Scientist: The target is the Fe-S cluster assembly iron-binding protein IscA from Actinomycetes.

Target sequence: MLALTENAVTVIRTLTEQSQAPDSSGLRIATEPTGPADADQTLRLLMSEAPQEGDQVLDAGGARLFLDGSAADFLDDKALDASVDSDGNVNFEVALQPEQ

Starting minibinder: NLSGRRRRVLVLQQPLLLLGGIEIILMVKEVPEDVSEEEEREYYRQFVEENIKRLERYIKEYSKLLGNPLARKNYENFKRMLEEFRRELEELNQ

The two are predicted to dock like this:
């Protein structure tokens, strides 16, 4: 299951609150195809008013995430971090979870 | 297929500004951790090349929308990022 850092929780909760969207809203993480010869994953992060059918739903400290099936599988051993730079831009980072 | 190998993750992030708020594109690539310097350079070069291709696609799409101020800002950001990644690719090819 995708793990969230405390910073990621804070950032995602803030983005959801600022969106003026329904209380059911969250950050949706979906896969999109890269090129045909590409083994990489391309993830699209967007605000969504509700999960879609089949999404993995995560709620951590008021941060709601909706992962499509492929994103959930890819991120199952990952951690998501977030930061805000000096210009106010949000930057997301992905890393492998520590072995537990 | 990297199953069973020690791995690390490369990430490139690209903002996408839309009428409904902010969308973010993350390009994520798992690469083997214990590889030669030459292999590591090749993984990263391929990763940069794929990002360039995606930016070129977005630039083409957004060039048709320049009457919209938000789309224009995205277009300008994509062009700036593309130039930066092209310079990085040139350095990787040295």
């Amino acid at each position: 299951m995708l793990a969230l850092t405390e910073n990621a929780v804070t950032v995602i909760r803030t983005l959801t609150e600022q969106s003026q969207a329904p209380d059911s809203s969250g950050l949706r993480i979906a896969t999109e195809p890269t090129g045909p010869a590409d083994a990489d994953q391309t993830l699209r992060l967007l605000m969504s008013e509700a999960p879609q059918e089949g999404d993995q739903v995560l709620d951590a400290g008021g941060a709601r995430l909706f992962l499509d099936g492929s994103a959930a599988d890819f991120l199952d051993d990952k951690a998501l971090d977030a930061s805000v730079d000096s210009d106010g831009n949000v930057n997301f980072e992905v890393a492998l979870q520590p072995e537990q | 297929n990297l199953s069973g190998r020690r791995r690390r993750v490369l990430v490139l992030q690209q903002p996408l500004l839309l009428l409904g708020g902010i969308e973010i594109i993350l390009m994520v690539k798992e690469v083997p951790e214990d590889v030669s310097e030459e292999e590591e350079r090749e993984y990263y070069r391929q990763f940069v090349e794929e990002n360039i291709k995606r930016l070129e696609r977005y630039i083409k799409e957004y060039s048709k929308l320049l009457g919209n101020p938000l789309a224009r800002k995205n277009y300008e950001n994509f062009k700036r990022m593309l130039e930066e990644f092209r310079r990085e690719l040139e350095e990787l090819n040295q």

Colleague: Every structure and outcome here is a prediction, and none rests on a binding measurement.

Scientist: The first step is E30H. The binder's E30, on its second strand, touches target F74 and forms a salt bridge with K78, but also sits near the negative D77. What happens?

Colleague: It ranks worse, so the starting design remains the current lead. No reliable pose emerges, though the attraction to target K78 may be worth more than relief from D77.

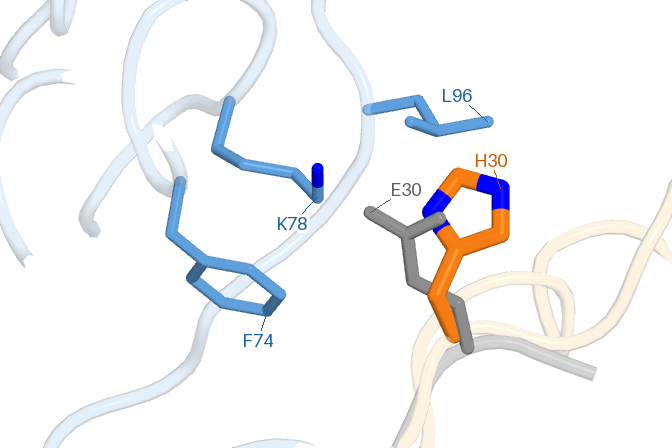
E30H near target F74, K78 and L96, with the old side chain gray, the new one orange and target residues blue. Only one of the repeated predictions is pictured each time, with dashes for its possible hydrogen bonds; the text counts only contacts that most of the models share.

Scientist: What about I24Y? On the same strand, I24 pairs its backbone with target L45 and rests against F92.

Colleague: Predicted affinity rises sharply, making this the current lead. Tyrosine keeps those contacts and also reaches target V90, so its ring probably covers the hydrophobic patch more fully. Elsewhere, binder L18 now meets target L46, and binder V28 meets target L43.

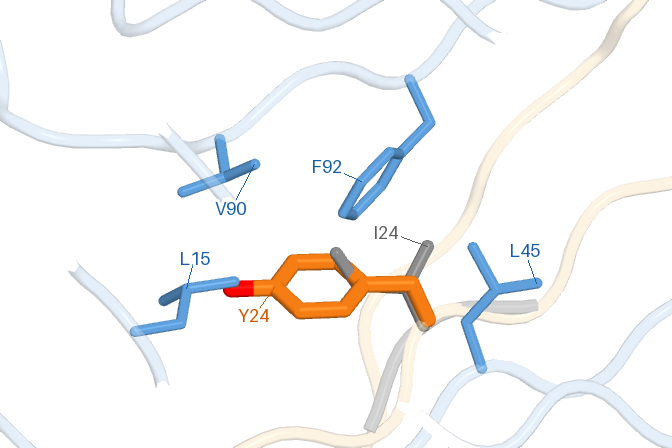
I24Y beside target L15, L45, V90 and F92.

Scientist: Next is L26G. This second-strand leucine pairs with the backbone of target L43 and lies against L45 and F92.

Colleague: It underperforms badly in silico, with no dependable pose. Glycine removes the hydrophobic side chain and makes the backbone more flexible, which could undermine both packing and strand pairing.

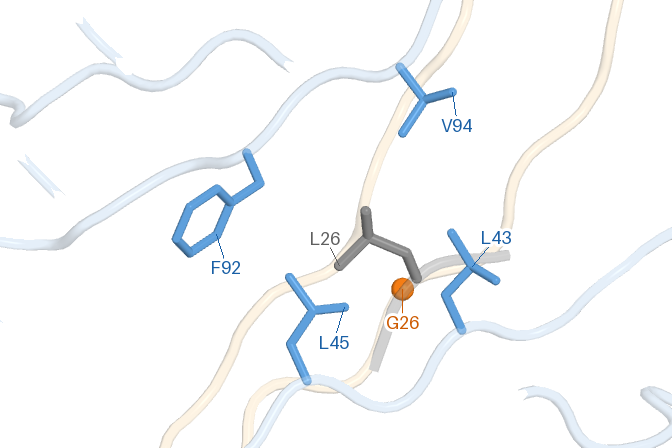
L26G with target L43, L45, F92 and V94.

Scientist: And Q13S, on the first strand? Q13 hydrogen-bonds to the target backbone at V90 and F92 and touches N91.

Colleague: That ranks far worse. Serine still bonds to target F92 and rests against it, but seems too short to reach V90 as well. The salt bridge from binder R7 to target D77 also disappears.

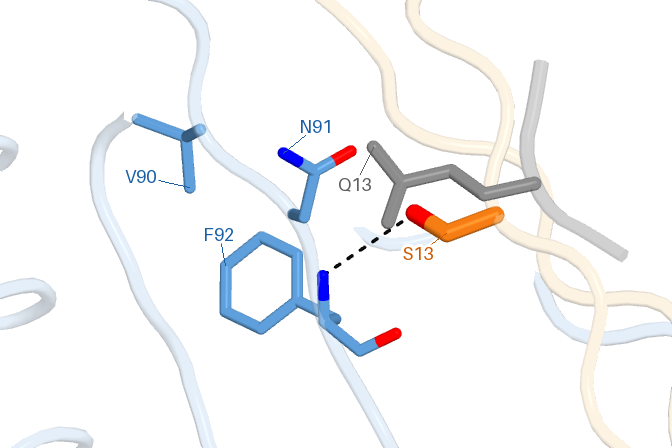
Q13S alongside target V90, N91 and F92.

Scientist: How does E23D fare? On the second strand, E23 forms a salt bridge with target R44 and lies along R44 and L46.

Colleague: Predicted affinity falls steeply. Aspartate keeps the salt bridge but loses the packing, and new contacts from binder I22 to target L15 and M47 do not compensate. Glutamate's extra methylene appears to matter even when the charge is the same.

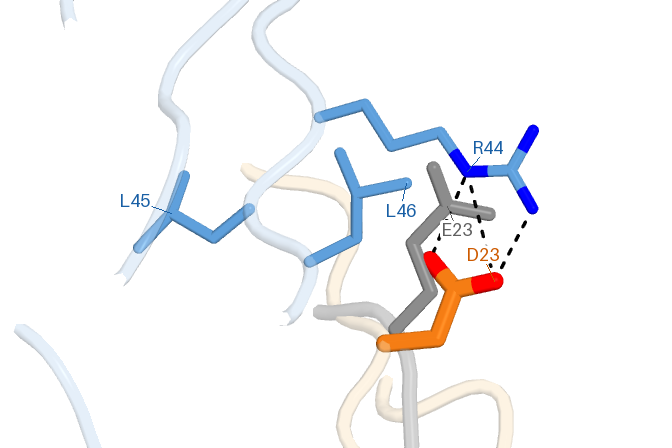
E23D next to target R44, L45 and L46.

Scientist: Then comes L18W+Y24V. First-strand L18 touches target L46, while Y24 covers target V90 and F92.

Colleague: The pair is expected to reduce affinity greatly. Tryptophan finds no lasting contact, and valine keeps the backbone pairing and target F92 but misses V90. Either loss of hydrophobic contact could be responsible, since neither replacement appears alone.

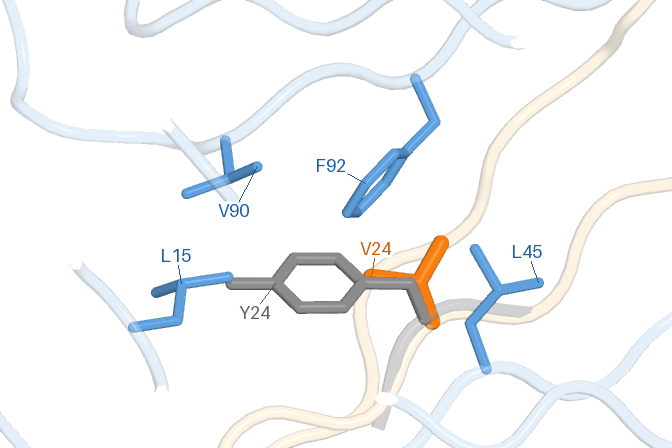
Y24V with target L15, L45, V90 and F92.

Scientist: What does V28I do? Second-strand V28 pairs with the backbone of target Q41 and nestles against L43 and F74.

Colleague: The ranking is about the same, so the current lead keeps valine. Isoleucine preserves those contacts and adds a backbone hydrogen bond to target D40, while other contacts come and go. The site apparently tolerates a slightly larger branched side chain.

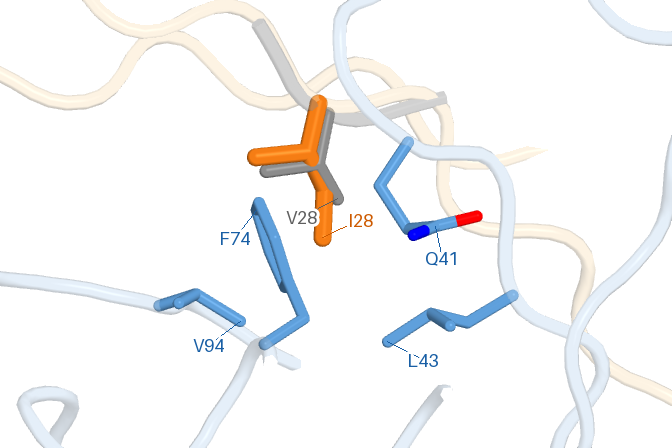
V28I among target Q41, L43, F74 and V94.

Scientist: Now E23K+L26K. E23 is the salt-bridge partner of target R44, and L26 sits against target L45 and F92.

Colleague: This ranks far worse, and its placement is uncertain. Lysine at 23 would face a like charge, and lysine at 26 would bring charge into a hydrophobic patch. Both are plausible penalties, but they cannot be separated.

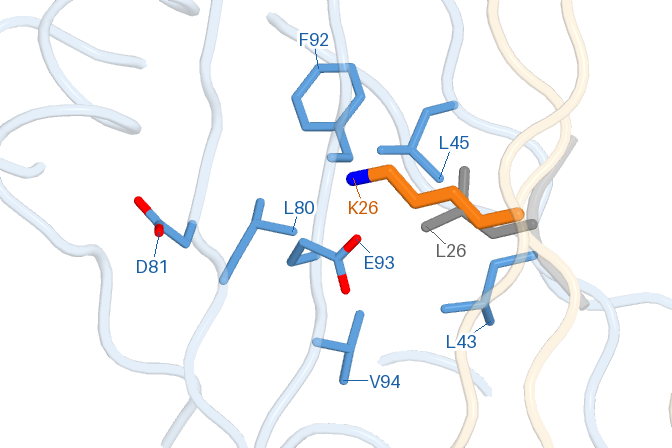
L26K, laid onto the earlier design's pose, near target L43, L45, F92 and V94.

Scientist: What about G4N+Q13M? G4 is in a binder loop without lasting target contact, and Q13 bonds to the backbone of target V90 and F92.

Colleague: Predicted affinity falls. Asparagine makes no stable contact either, while methionine touches target N91 and F92 without the hydrogen bonds. Together with the serine result, this suggests position 13 needs both reach and a polar tip, although G4N may contribute.

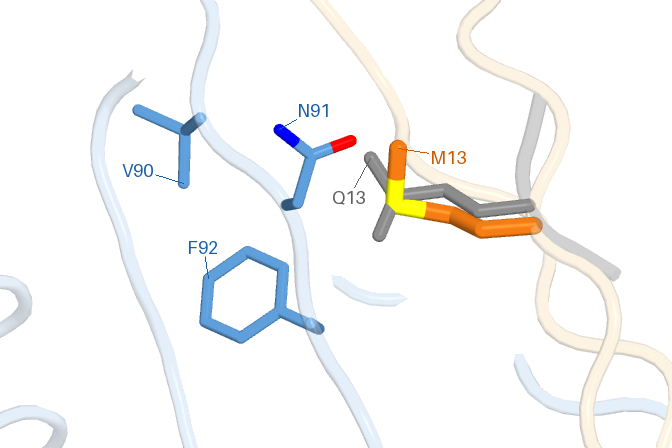
Q13M beside target V90, N91 and F92.

Scientist: Next is R7M, on the first strand. R7 forms a salt bridge with target D77 and touches L96, but lies near the positive K78.

Colleague: Predicted affinity is essentially unchanged, and arginine stays. Methionine only grazes target L96, while binder V9 gains contact with target K78. Losing an attraction and a repulsion together may roughly cancel out.

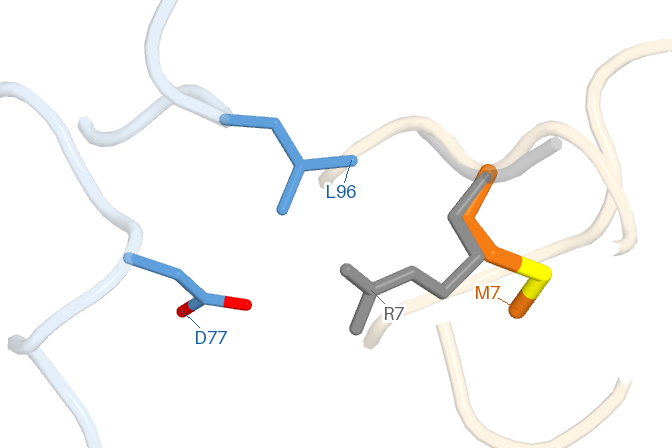
R7M near target D77 and L96.

Scientist: And V11A? That first-strand valine leans on target V94.

Colleague: It underperforms by a wide margin in silico. Alanine has no persistent target contact, probably because its methyl group cannot span the gap to V94. It also favors strands less than valine does.

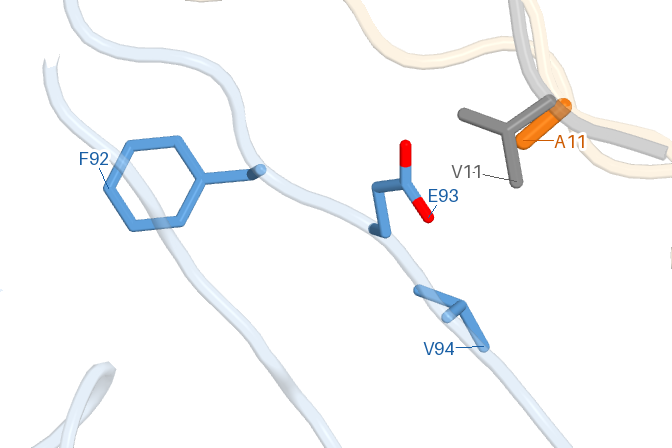
V11A opposite target F92, E93 and V94.

Scientist: How about V28W, at the binder valine that pairs with target Q41 and touches L43 and F74?

Colleague: A large drop in affinity is predicted, without a trustworthy pose. Since isoleucine is tolerated, the likely problem is that the bulky indole does not fit beside the paired strands.

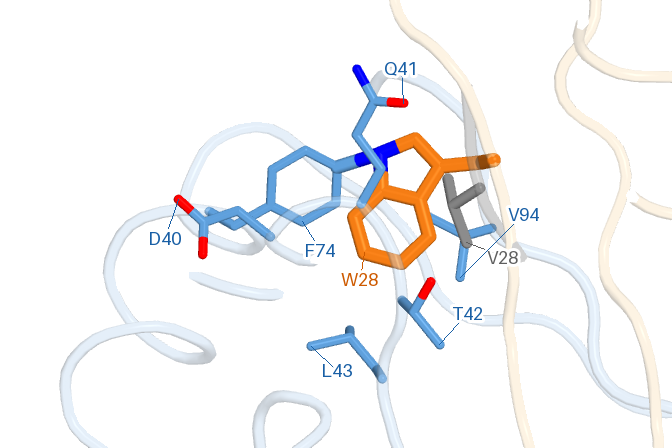
V28W with target Q41, L43, F74 and V94.

Scientist: Then Y24R, replacing the binder tyrosine that covers target V90 and F92?

Colleague: It ranks far worse. Arginine keeps the strand pairing and target F92, and hydrogen-bonds to the V90 backbone, but no longer packs against V90. Binder Q13 also loses its own bond to that backbone. A flexible, charged chain seems a poor substitute for the ring.

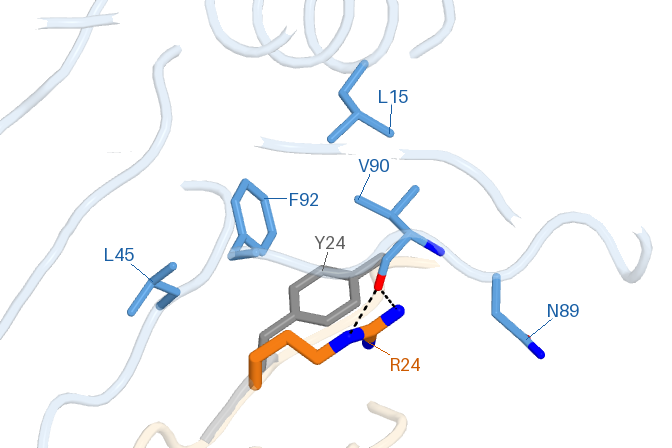
Y24R near target L45, N89, V90 and F92.

Scientist: What happens with M27A+E50F? Second-strand M27 only brushes target Q41 and T42, and E50, on the binder's first helix, sits near the negative target D38.

Colleague: It strongly outperforms the current lead in silico, so both replacements carry forward with I24Y. Alanine still makes only glancing contact, while phenylalanine lies against target T34, D38, D40 and Q41. Binder Y58 also meets target E32. Trading charge repulsion for broad packing is a plausible explanation, but neither replacement can be credited alone.

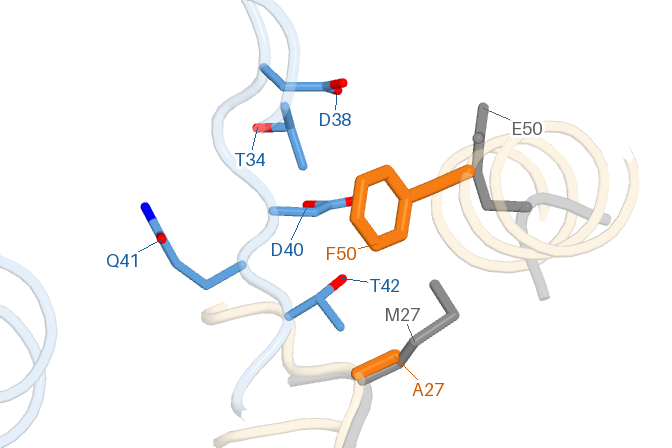
M27A+E50F with target T34, D38, D40, Q41 and T42.

Scientist: Now E23D+A27S. E23 engages target R44 and L46, while A27 skims target Q41 and T42.

Colleague: Predicted affinity falls a long way. Aspartate again retains the salt bridge without the packing, serine remains peripheral, and binder Y24 and R57 lose target V90 and E32, respectively. The earlier E23D result points toward the shorter acid, though serine may add to the cost.

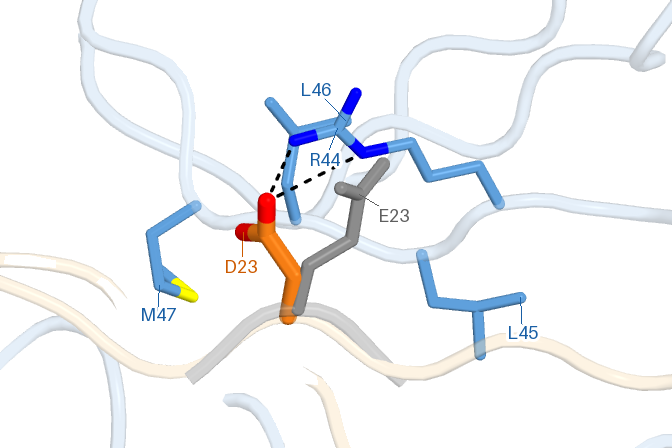
E23D alongside target R44, L45, L46 and M47.

Scientist: And R57Y? On the first helix, R57 forms a salt bridge with target E32.

Colleague: That is expected to reduce affinity substantially. Tyrosine makes no sustained contact, binder Y58 loses its packing with target E32, and binder F50 loses target D38 and Q41. The salt bridge may help hold the helix against this target loop.

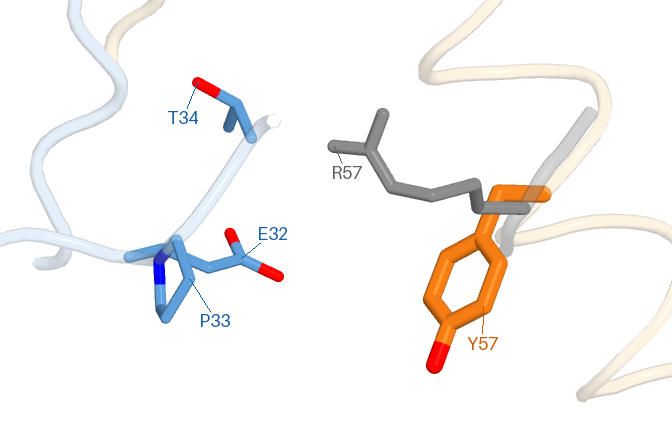
R57Y near target E32, P33 and T34.

Scientist: Which design is best overall?

Colleague: The one carrying I24Y+M27A+E50F, which ranks far better than the start and has a confidently predicted interface.

Final sequence: NLSGRRRRVLVLQQPLLLLGGIEYILAVKEVPEDVSEEEEREYYRQFVEFNIKRLERYIKEYSKLLGNPLARKNYENFKRMLEEFRRELEELNQ

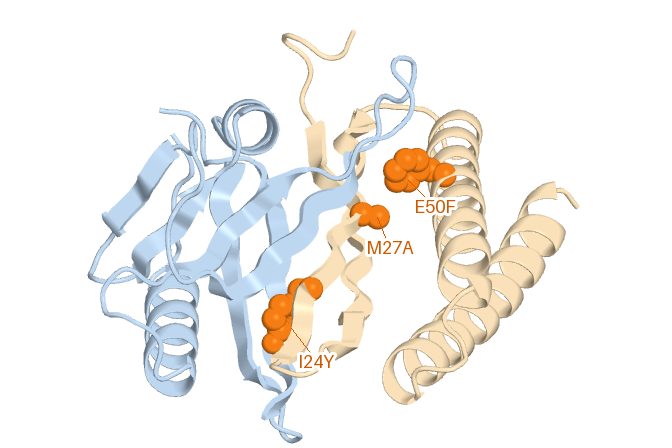
The final complex, with the target pale blue, the binder pale orange and side chains that differ from the start as orange spheres.

Scientist: So what does this target want from a binder?

Colleague: The predictions favor a strand that pairs with target Q41, L43 and L45 and carries well-fitted hydrophobic side chains. That means binder tyrosine at 24 over target V90 and F92, leucine at 26 against L45 and F92, and valine or isoleucine at 28 by F74. Binder glutamates at 23 and 30 suit target R44 and K78. On the binder's first strand, valine at 11 reaches target V94 and glutamine at 13 bonds to the target backbone, while position 7 tolerates methionine.

On the binder's helix, they favor arginine at 57 facing target E32, and phenylalanine at 50 against the loop around target D38, seen only together with alanine at binder position 27. They argue against shortening binder residues 11, 13, 23, 24 or 26, putting positive charge on the hydrophobic patch, crowding position 28, or giving up the salt bridges at 30 and 57.